Mutating a helical minibinder against UniProt Q9ZU90

The starting design is a 100-residue helical minibinder that sits against the protein Q9ZU90, mainly through its second and fourth helices. All structures and outcomes here are computed, so experiments could tell a different story.

Target sequence: MKTELEEEEEEEWRSVHEVLLIVLPYLHSLFELLSMIRVSRSLRDAIRDETALWTKLVIEPPLSSRLTDDILSEFSSKSAGKLKTLILRQCLMVTNKGLRRVVDANPLITKIIVPGCSGLTPEGIMECVESLSKNNHKLETLHINGVNGFTKQHLSALYTYLSSEGTIDLEVCPKCDEVRMIPSCSRESCNQKQRKCRGCWLCIPRCAECAVCLVGSDTESQEAACGNDDVLCLECWLVLPKCRFCNKPYCTNHSSRRHEIAITDAASRPSFECEACYYRAGTNPYEVDYQI

Starting binder: TDQERINDYMQEANELQDEGNYELAVLMFFLAIFISREHNDKTMVAQIYNRLATLFSQMGNHELAIWWYRWALDVATELGDQETIQDVRDELERIKSQHE

Predicted complex (target, then binder):
């Protein structure tokens, strides 16, 4: 993979551009890209000019809470129609119209991953997938968990537009017959021919952290601080940080709900208070933490 | 080895940051991130996020510094790394106290 230039200058140092080209394939999210743009005009210009960089657009918290349809269109336009992978996590302000604009401008998209985008509907998803199916194009991945209202008929229709190897993260739950996400379970006994734990989150009690099922004679659930009757397997409970007062942990997805306890102890060991303990003690409910 | 490469990139990034060469420093930190992610070394990832936050703070971009600290905090929380959690919280308080 050496170029003539690298052979001639191997001993001195690499230019910013040469290092940037090594970095580009591994960038994880839009936030990383936007951070580099703020370092220097040279990095901004290099990132702007590199269209291969924009074949994947990943927007997740914290940026996802600010993402409108217009902002989404602006960022997707940087791909110049070459976007292949669109990942929007918990982008509550994105609507069917916003998604459709991106899809229409980017006919090469093969992966649409939009978990928790509750502003989308089955009909909006259907329209986007139908639009992409033109010109012998086949969608490979469609992750739509968190979009309400999918029916069996929707699933059947969606599969007609996907490649033969294409996947959708929803299926018919064998327990309640609703179209749901069915988590995989890593327990050895569940990986074999046992199908007893195959079911959606509503039908099968599962660890809120690792999704292993909590059914069977030898499983005890542990209480989480997360609320809504969330439970944990013993293994996850043991390793997750615990509330100072009730000894219950948050799962990783809910870790932002911690209330930091002011460090007044000589031990200087950090601790937190869960929301239930915080509000029961009557402490200030306006505690603001880690705002920009 | 890959661990040696991570250490070399981190050292070079720190030296470049001290020299004010933020362009190359950021890129060296990202090279270290890539190797760390390939090996699922989330402890190192959290450390590098913390270093990036410090770099942006040094540049005067406190908004970005706060966001990179929060990413470091998220990873350290996933790990249950109370020492890193506290270190990041201390840095966030320092930035807040300096910027009325």
């Amino acid at each position: 993979m050496k170029t003539e230039l690298e052979e001639e200058e191997e001993e001195e140092w690499r230019s910013v551009h040469e290092v940037l080209l090594i970095v580009l394939p591994y960038l994880h999210s839009l936030f990383e890209l936007l951070s580099m743009i703020r370092v220097s005009r040279s990095l901004r210009d290099a990132i702007r000019d590199e269209t291969a960089l924009w074949t994947k657009l990943v927007i997740e918290p914290p940026l996802s809470s600010r993402l409108t349809d217009d902002i989404l269109s602006e960022f997707s336009s940087k791909s110049a129609g070459k976007l292949k992978t669109l990942i929007l996590r918990q982008c509550l302000m994105v609507t069917n119209k916003g998604l459709r604009r991106v899809v229409d401008a980017n006919p090469l998209i093969t992966k649409i991953i939009v978990p928790g985008c509750s502003g989308l509907t089955p009909e909006g998803i259907m329209e986007c997938v139908e639009s992409l199916s033109k010109n012998n194009h086949k969608l490979e991945t469609l992750h739509i968990n968190g979009v309400n209202g999918f029916t069996k008929q929707h699933l059947s229709a969606l599969y007609t537009y996907l490649s033969s190897e294409g996947t959708i993260d929803l299926e018919v739950c064998p327990k309640c017959d609703e179209v749901r996400m069915i988590p995989s379970c890593s327990r050895e006994s569940c990986n074999q021919k046992q199908r007893k734990c195959r079911g959606c989150w509503l039908c099968i009690p599962r660890c809120a952290e690792c999704a292993v099922c909590l059914v069977g004679s030898d499983t005890e659930s542990q209480e989480a601080a997360c609320g809504n009757d969330d439970v944990l397997c013993l293994e996850c409970w043991l390793v997750l940080p615990k509330c100072r007062f009730c000894n219950k942990p948050y799962c990783t997805n809910h870790s932002s709900r911690r209330h930091e306890i002011a460090i007044t102890d000589a031990a200087s060991r950090p601790s937190f208070e869960c929301e239930a303990c915080y509000y029961r003690a009557g402490t200030n409910p306006y505690e603001v933490d880690y705002q920009i | 080895t890959d661990q040696e490469r991570i250490n070399d990139y981190m050292q070079e990034a720190n030296e470049l940051q001290d020299e004010g060469n933020y362009e190359l420093a950021v890129l060296m930190f990202f090279l270290a991130i890539f190797i760390s992610r390939e090996h699922n070394d989330k402890t190192m990832v959290a450390q590098i996020y913390n270093r990036l936050a410090t770099l942006f703070s040094q540049m005067g971009n406190h908004e970005l510094a706060i966001w990179w600290y929060r990413w470091a905090l998220d990873v350290a929380t996933e790990l249950g790394d109370q020492e890193t959690i506290q270190d990041v919280r201390d840095e966030l308080e320092r930035i807040k106290s300096q910027h009325e």

Binder helix 2 lays L24, L27, F30, L31 and F34 along a greasy target surface that includes V16, V19, V23 and Y26. On binder helix 4, L64, W67, W68 and W71 gather around target F31. Each variant is compared with the baseline, meaning the best design so far.

The first variant combines W71F and Q82D. Binder W71 rests on target F31, while Q82 grazes target P270. This form is predicted to perform on a par with the baseline and is set aside. F71 keeps the ring contact and D82 pairs with target R269, but the pose shifts and a salt bridge to target E260 disappears, possibly cancelling any gain.

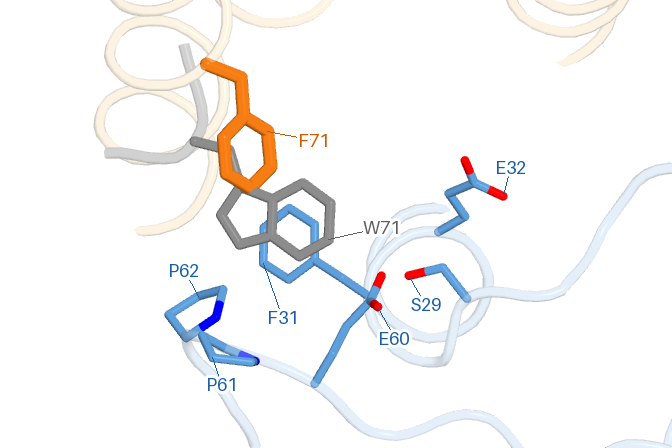
W71F near target F31, E32 and P62, with the old side chain gray, the new one orange and target residues blue. These views use one predicted model apiece and draw its polar contacts as dashes; only those that persist from model to model count as bonds in the text.

Next, W71F comes with E63D, whose original glutamate only brushes target R66. In the model, the binder performs like the baseline, which stays. D63 forms a salt bridge with target R38 and F71 reaches target P62. Again the binder shifts and loses its bridge to E260, suggesting another even trade.

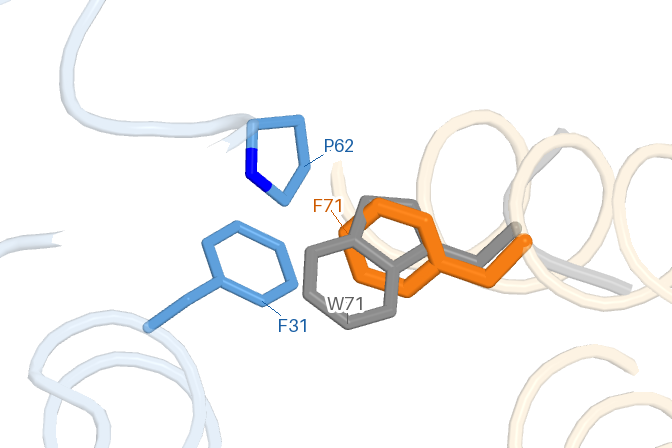
W71F beside target F31 and P62.

I33M changes a helix 2 residue with no stable target contact. This variant is predicted to bind more tightly and becomes the baseline. M33 only skims target E32, so the contacts do little to explain the gain.

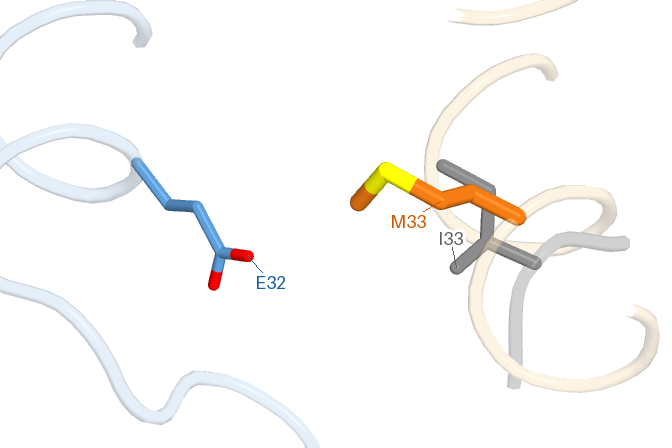
I33M beside target E32.

L24M, M33I and W71F together alter a leucine lying on target V16 and V19, the methionine near target E32, and the tryptophan now on target F31 and P62. Predicted performance is level with the baseline, so none is kept. M24 and F71 retain the same partners and I33 has none, as might be expected of conservative hydrophobic swaps.

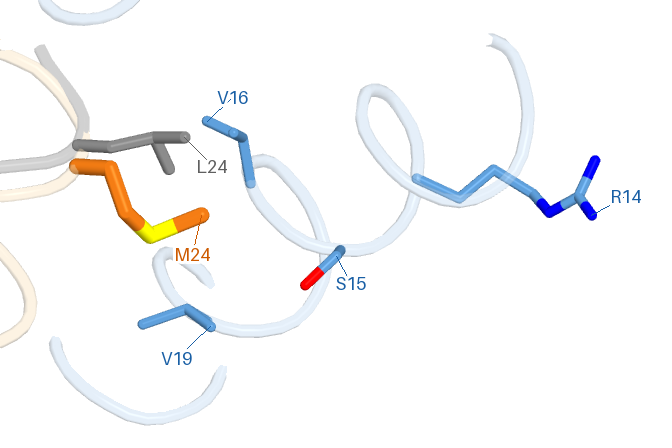
L24M beside target V16 and V19.

Another variant joins M33I and W71F to L64F, where the leucine touches target F31, S35 and R38. The modelled binder matches the baseline, which is unchanged. F64 adds target L34 and F71 keeps its partners, but binder F30 loses target V23. Giving up M33 may mask a benefit from the other mutations.

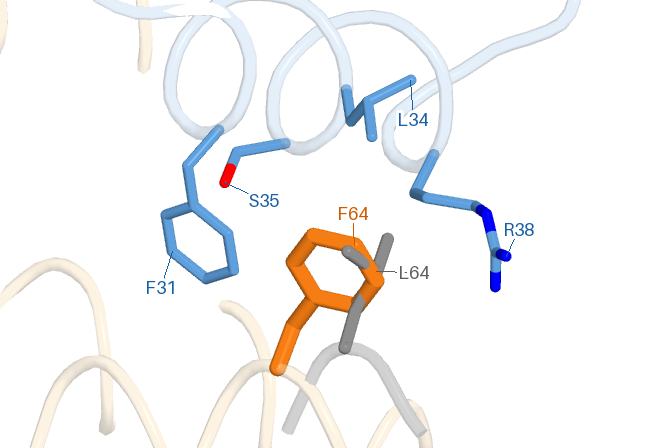
L64F among target F31, L34, S35 and R38.

The same L64F and W71F mutations around target F31 now come with I6A, at a helix 1 site without steady target contact. Predicted binding is tighter, and all three mutations enter the baseline. F64 again reaches target L34, plausibly filling that patch better, while A6 stays out of contact. This design differs from the preceding variant in having both A6 and M33, so the ring alone cannot take the credit.

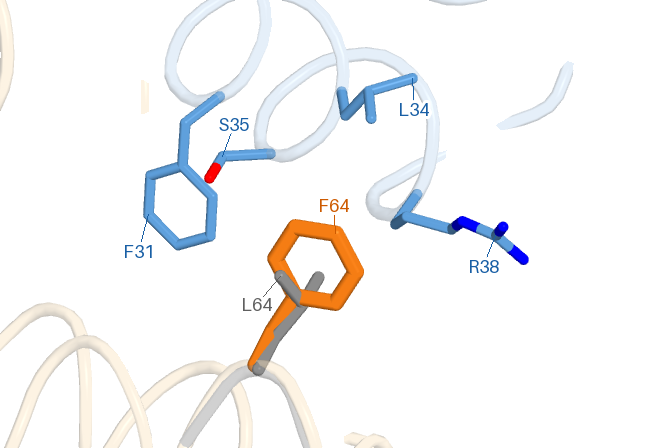
L64F with target F31, L34, S35 and R38, the old binder overlaid on the new pose.

A6I and F64L restore the original residues at the noncontacting helix 1 site and the site facing target F31, L34, S35 and R38. This form is predicted to perform worse than the baseline and is dropped. L64 holds only F31 and R38, and binder L27 loses target L43. Thinner packing is a reasonable explanation, though position 6 changes too.

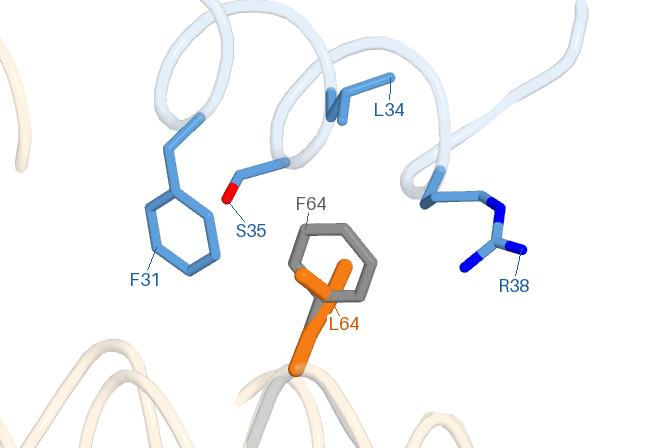
F64L among target F31, L34, S35 and R38.

L24Y puts a larger aromatic side chain where leucine meets target V16 and V19. The binder is computed to perform like the baseline, so leucine stays. Y24 hydrogen bonds to the backbone of target R14 and V16 and adds contact with S15. Binder L27 meanwhile loses V16, so the tyrosine may mostly redistribute contacts.

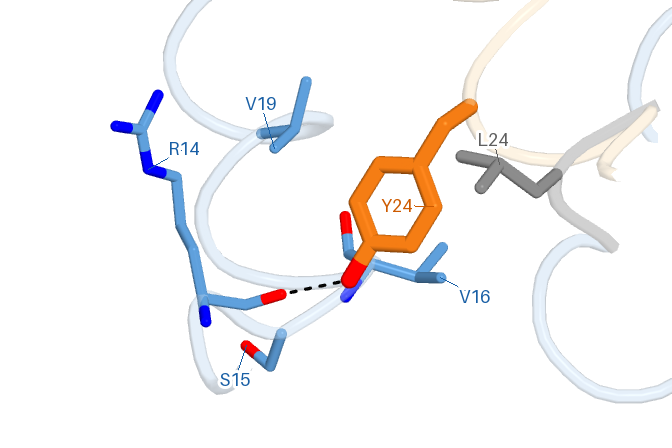
L24Y beside target R14, S15, V16 and V19.

M59L and N61E change a helix 3 methionine resting on target V39 and a loop asparagine just within reach of target R38. Expected binding is about as tight as before, and neither is adopted. L59 still covers V39, and E61 forms a salt bridge with R38. Such pairs often yield little at a surface because both charges are already well hydrated.

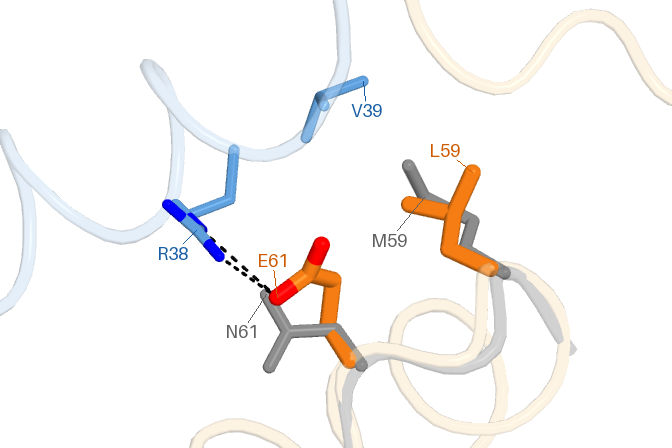
M59L and N61E beside target R38 and V39.

N61E, again near target R38, is then combined with G80D in a loop and Q98K in helix 5, where neither original residue holds a target contact. The prediction is on a par with the baseline, which stands. The R38 bridge returns, D80 grazes target P270, and K98 finds no partner. Helix 2 loses some hydrophobic contacts, perhaps offsetting the bridge.

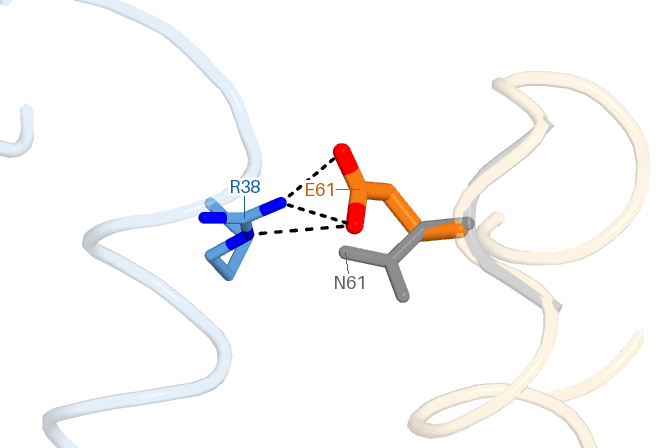
N61E beside target R38.

W67Y and R70Q both lie on helix 4, where the tryptophan leans on target F31 and P62 and the arginine has no lasting target partner. The modelled binder outperforms the baseline, and both mutations carry forward. Y67 keeps those contacts, adds target L63 and hydrogen bonds to target R66, while Q70 remains unengaged. Either mutation could be responsible.

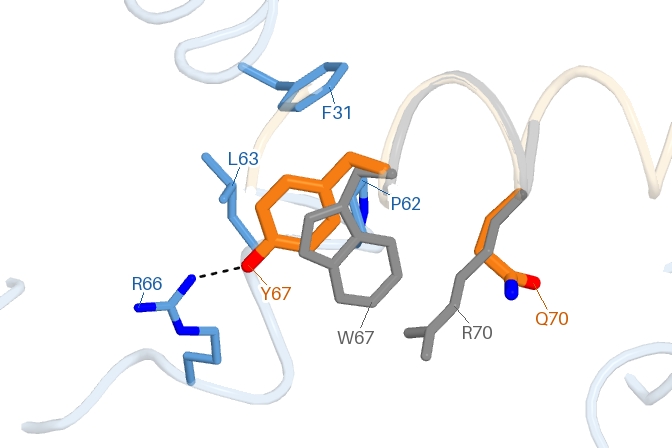
W67Y and R70Q with target F31, P62, L63 and R66.

L31W enlarges a helix 2 residue seated against target I22 and V23. This variant is predicted to bind about as tightly as the baseline and is not retained. W31 extends to target V19, but binder L27 loses V23. The surface seems to accept extra bulk without rewarding it.

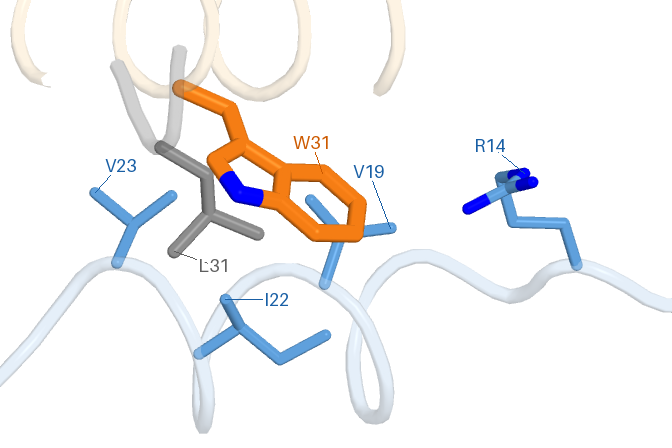
L31W beside target V19, I22 and V23.

M59L and Y67W replace the methionine on target V39 and the tyrosine bonded to target R66. Computed performance is comparable to the baseline, which remains in place. L59 keeps V39, while W67 lies against target F31, P62, L63 and R66 without the hydrogen bond. Packing by the larger ring may compensate.

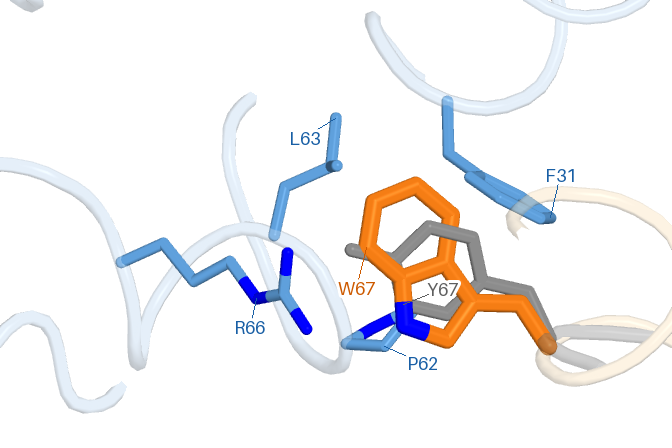
Y67W with target F31, P62, L63 and R66, the old binder overlaid on the new pose.

Y67W alone removes that same tyrosine and its bond to target R66 while leaving binder Q70 in place. The binder is predicted to perform like the baseline, so Y67 stays. Tryptophan again covers the same target residues, suggesting that the hydrogen bond is dispensable. R70Q may therefore have contributed to the earlier gain, although its contacts do not show how.

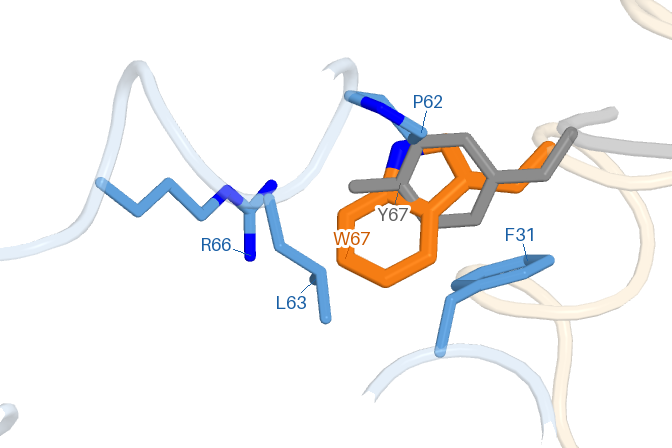
Y67W beside target F31, P62, L63 and R66.

The best design overall carries I6A, I33M, L64F, W67Y, R70Q and W71F. It is predicted to be far better than the start, with a confidently modelled interface.

Final binder: TDQERANDYMQEANELQDEGNYELAVLMFFLAMFISREHNDKTMVAQIYNRLATLFSQMGNHEFAIYWYQFALDVATELGDQETIQDVRDELERIKSQHE

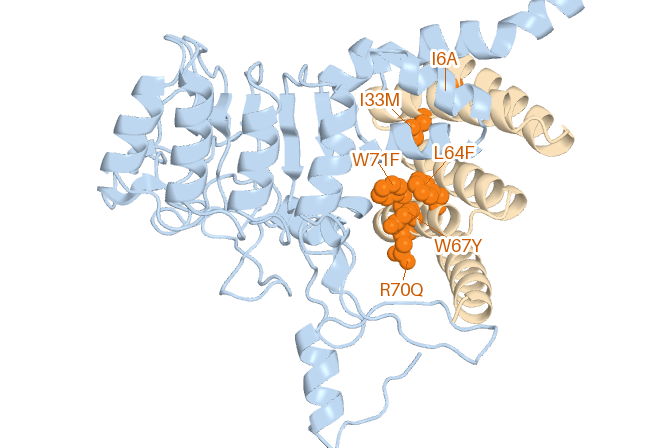
The final complex, with the target pale blue, the binder pale orange and side chains that differ from the start as orange spheres.

For this target, the predictions favor broad hydrophobic coverage of two neighboring patches. Binder L24, L27, M28, F30, L31 and F34 supply nonpolar side chains for the target surface running from V16 to M36, with binder V26, F56 and M59 covering target V39. Around target F31, the favored design places aromatics at binder positions 64, 67, 68 and 71. Tyrosine or tryptophan serves at 67, and phenylalanine or tryptophan appears acceptable at 71. Polar links complete the interface, joining binder E23, R37, E63 and R89 to target S40, E32, R66 and E260, respectively.

The predictions also favor methionine at binder position 33, and A6 and Q70 belong to improving combinations despite lacking steady contacts. Avoid reverting binder positions 6 and 64 together, and do not count on bulkier helix 2 residues or extra peripheral salt bridges, which here add contacts while others are lost and leave predicted binding about the same.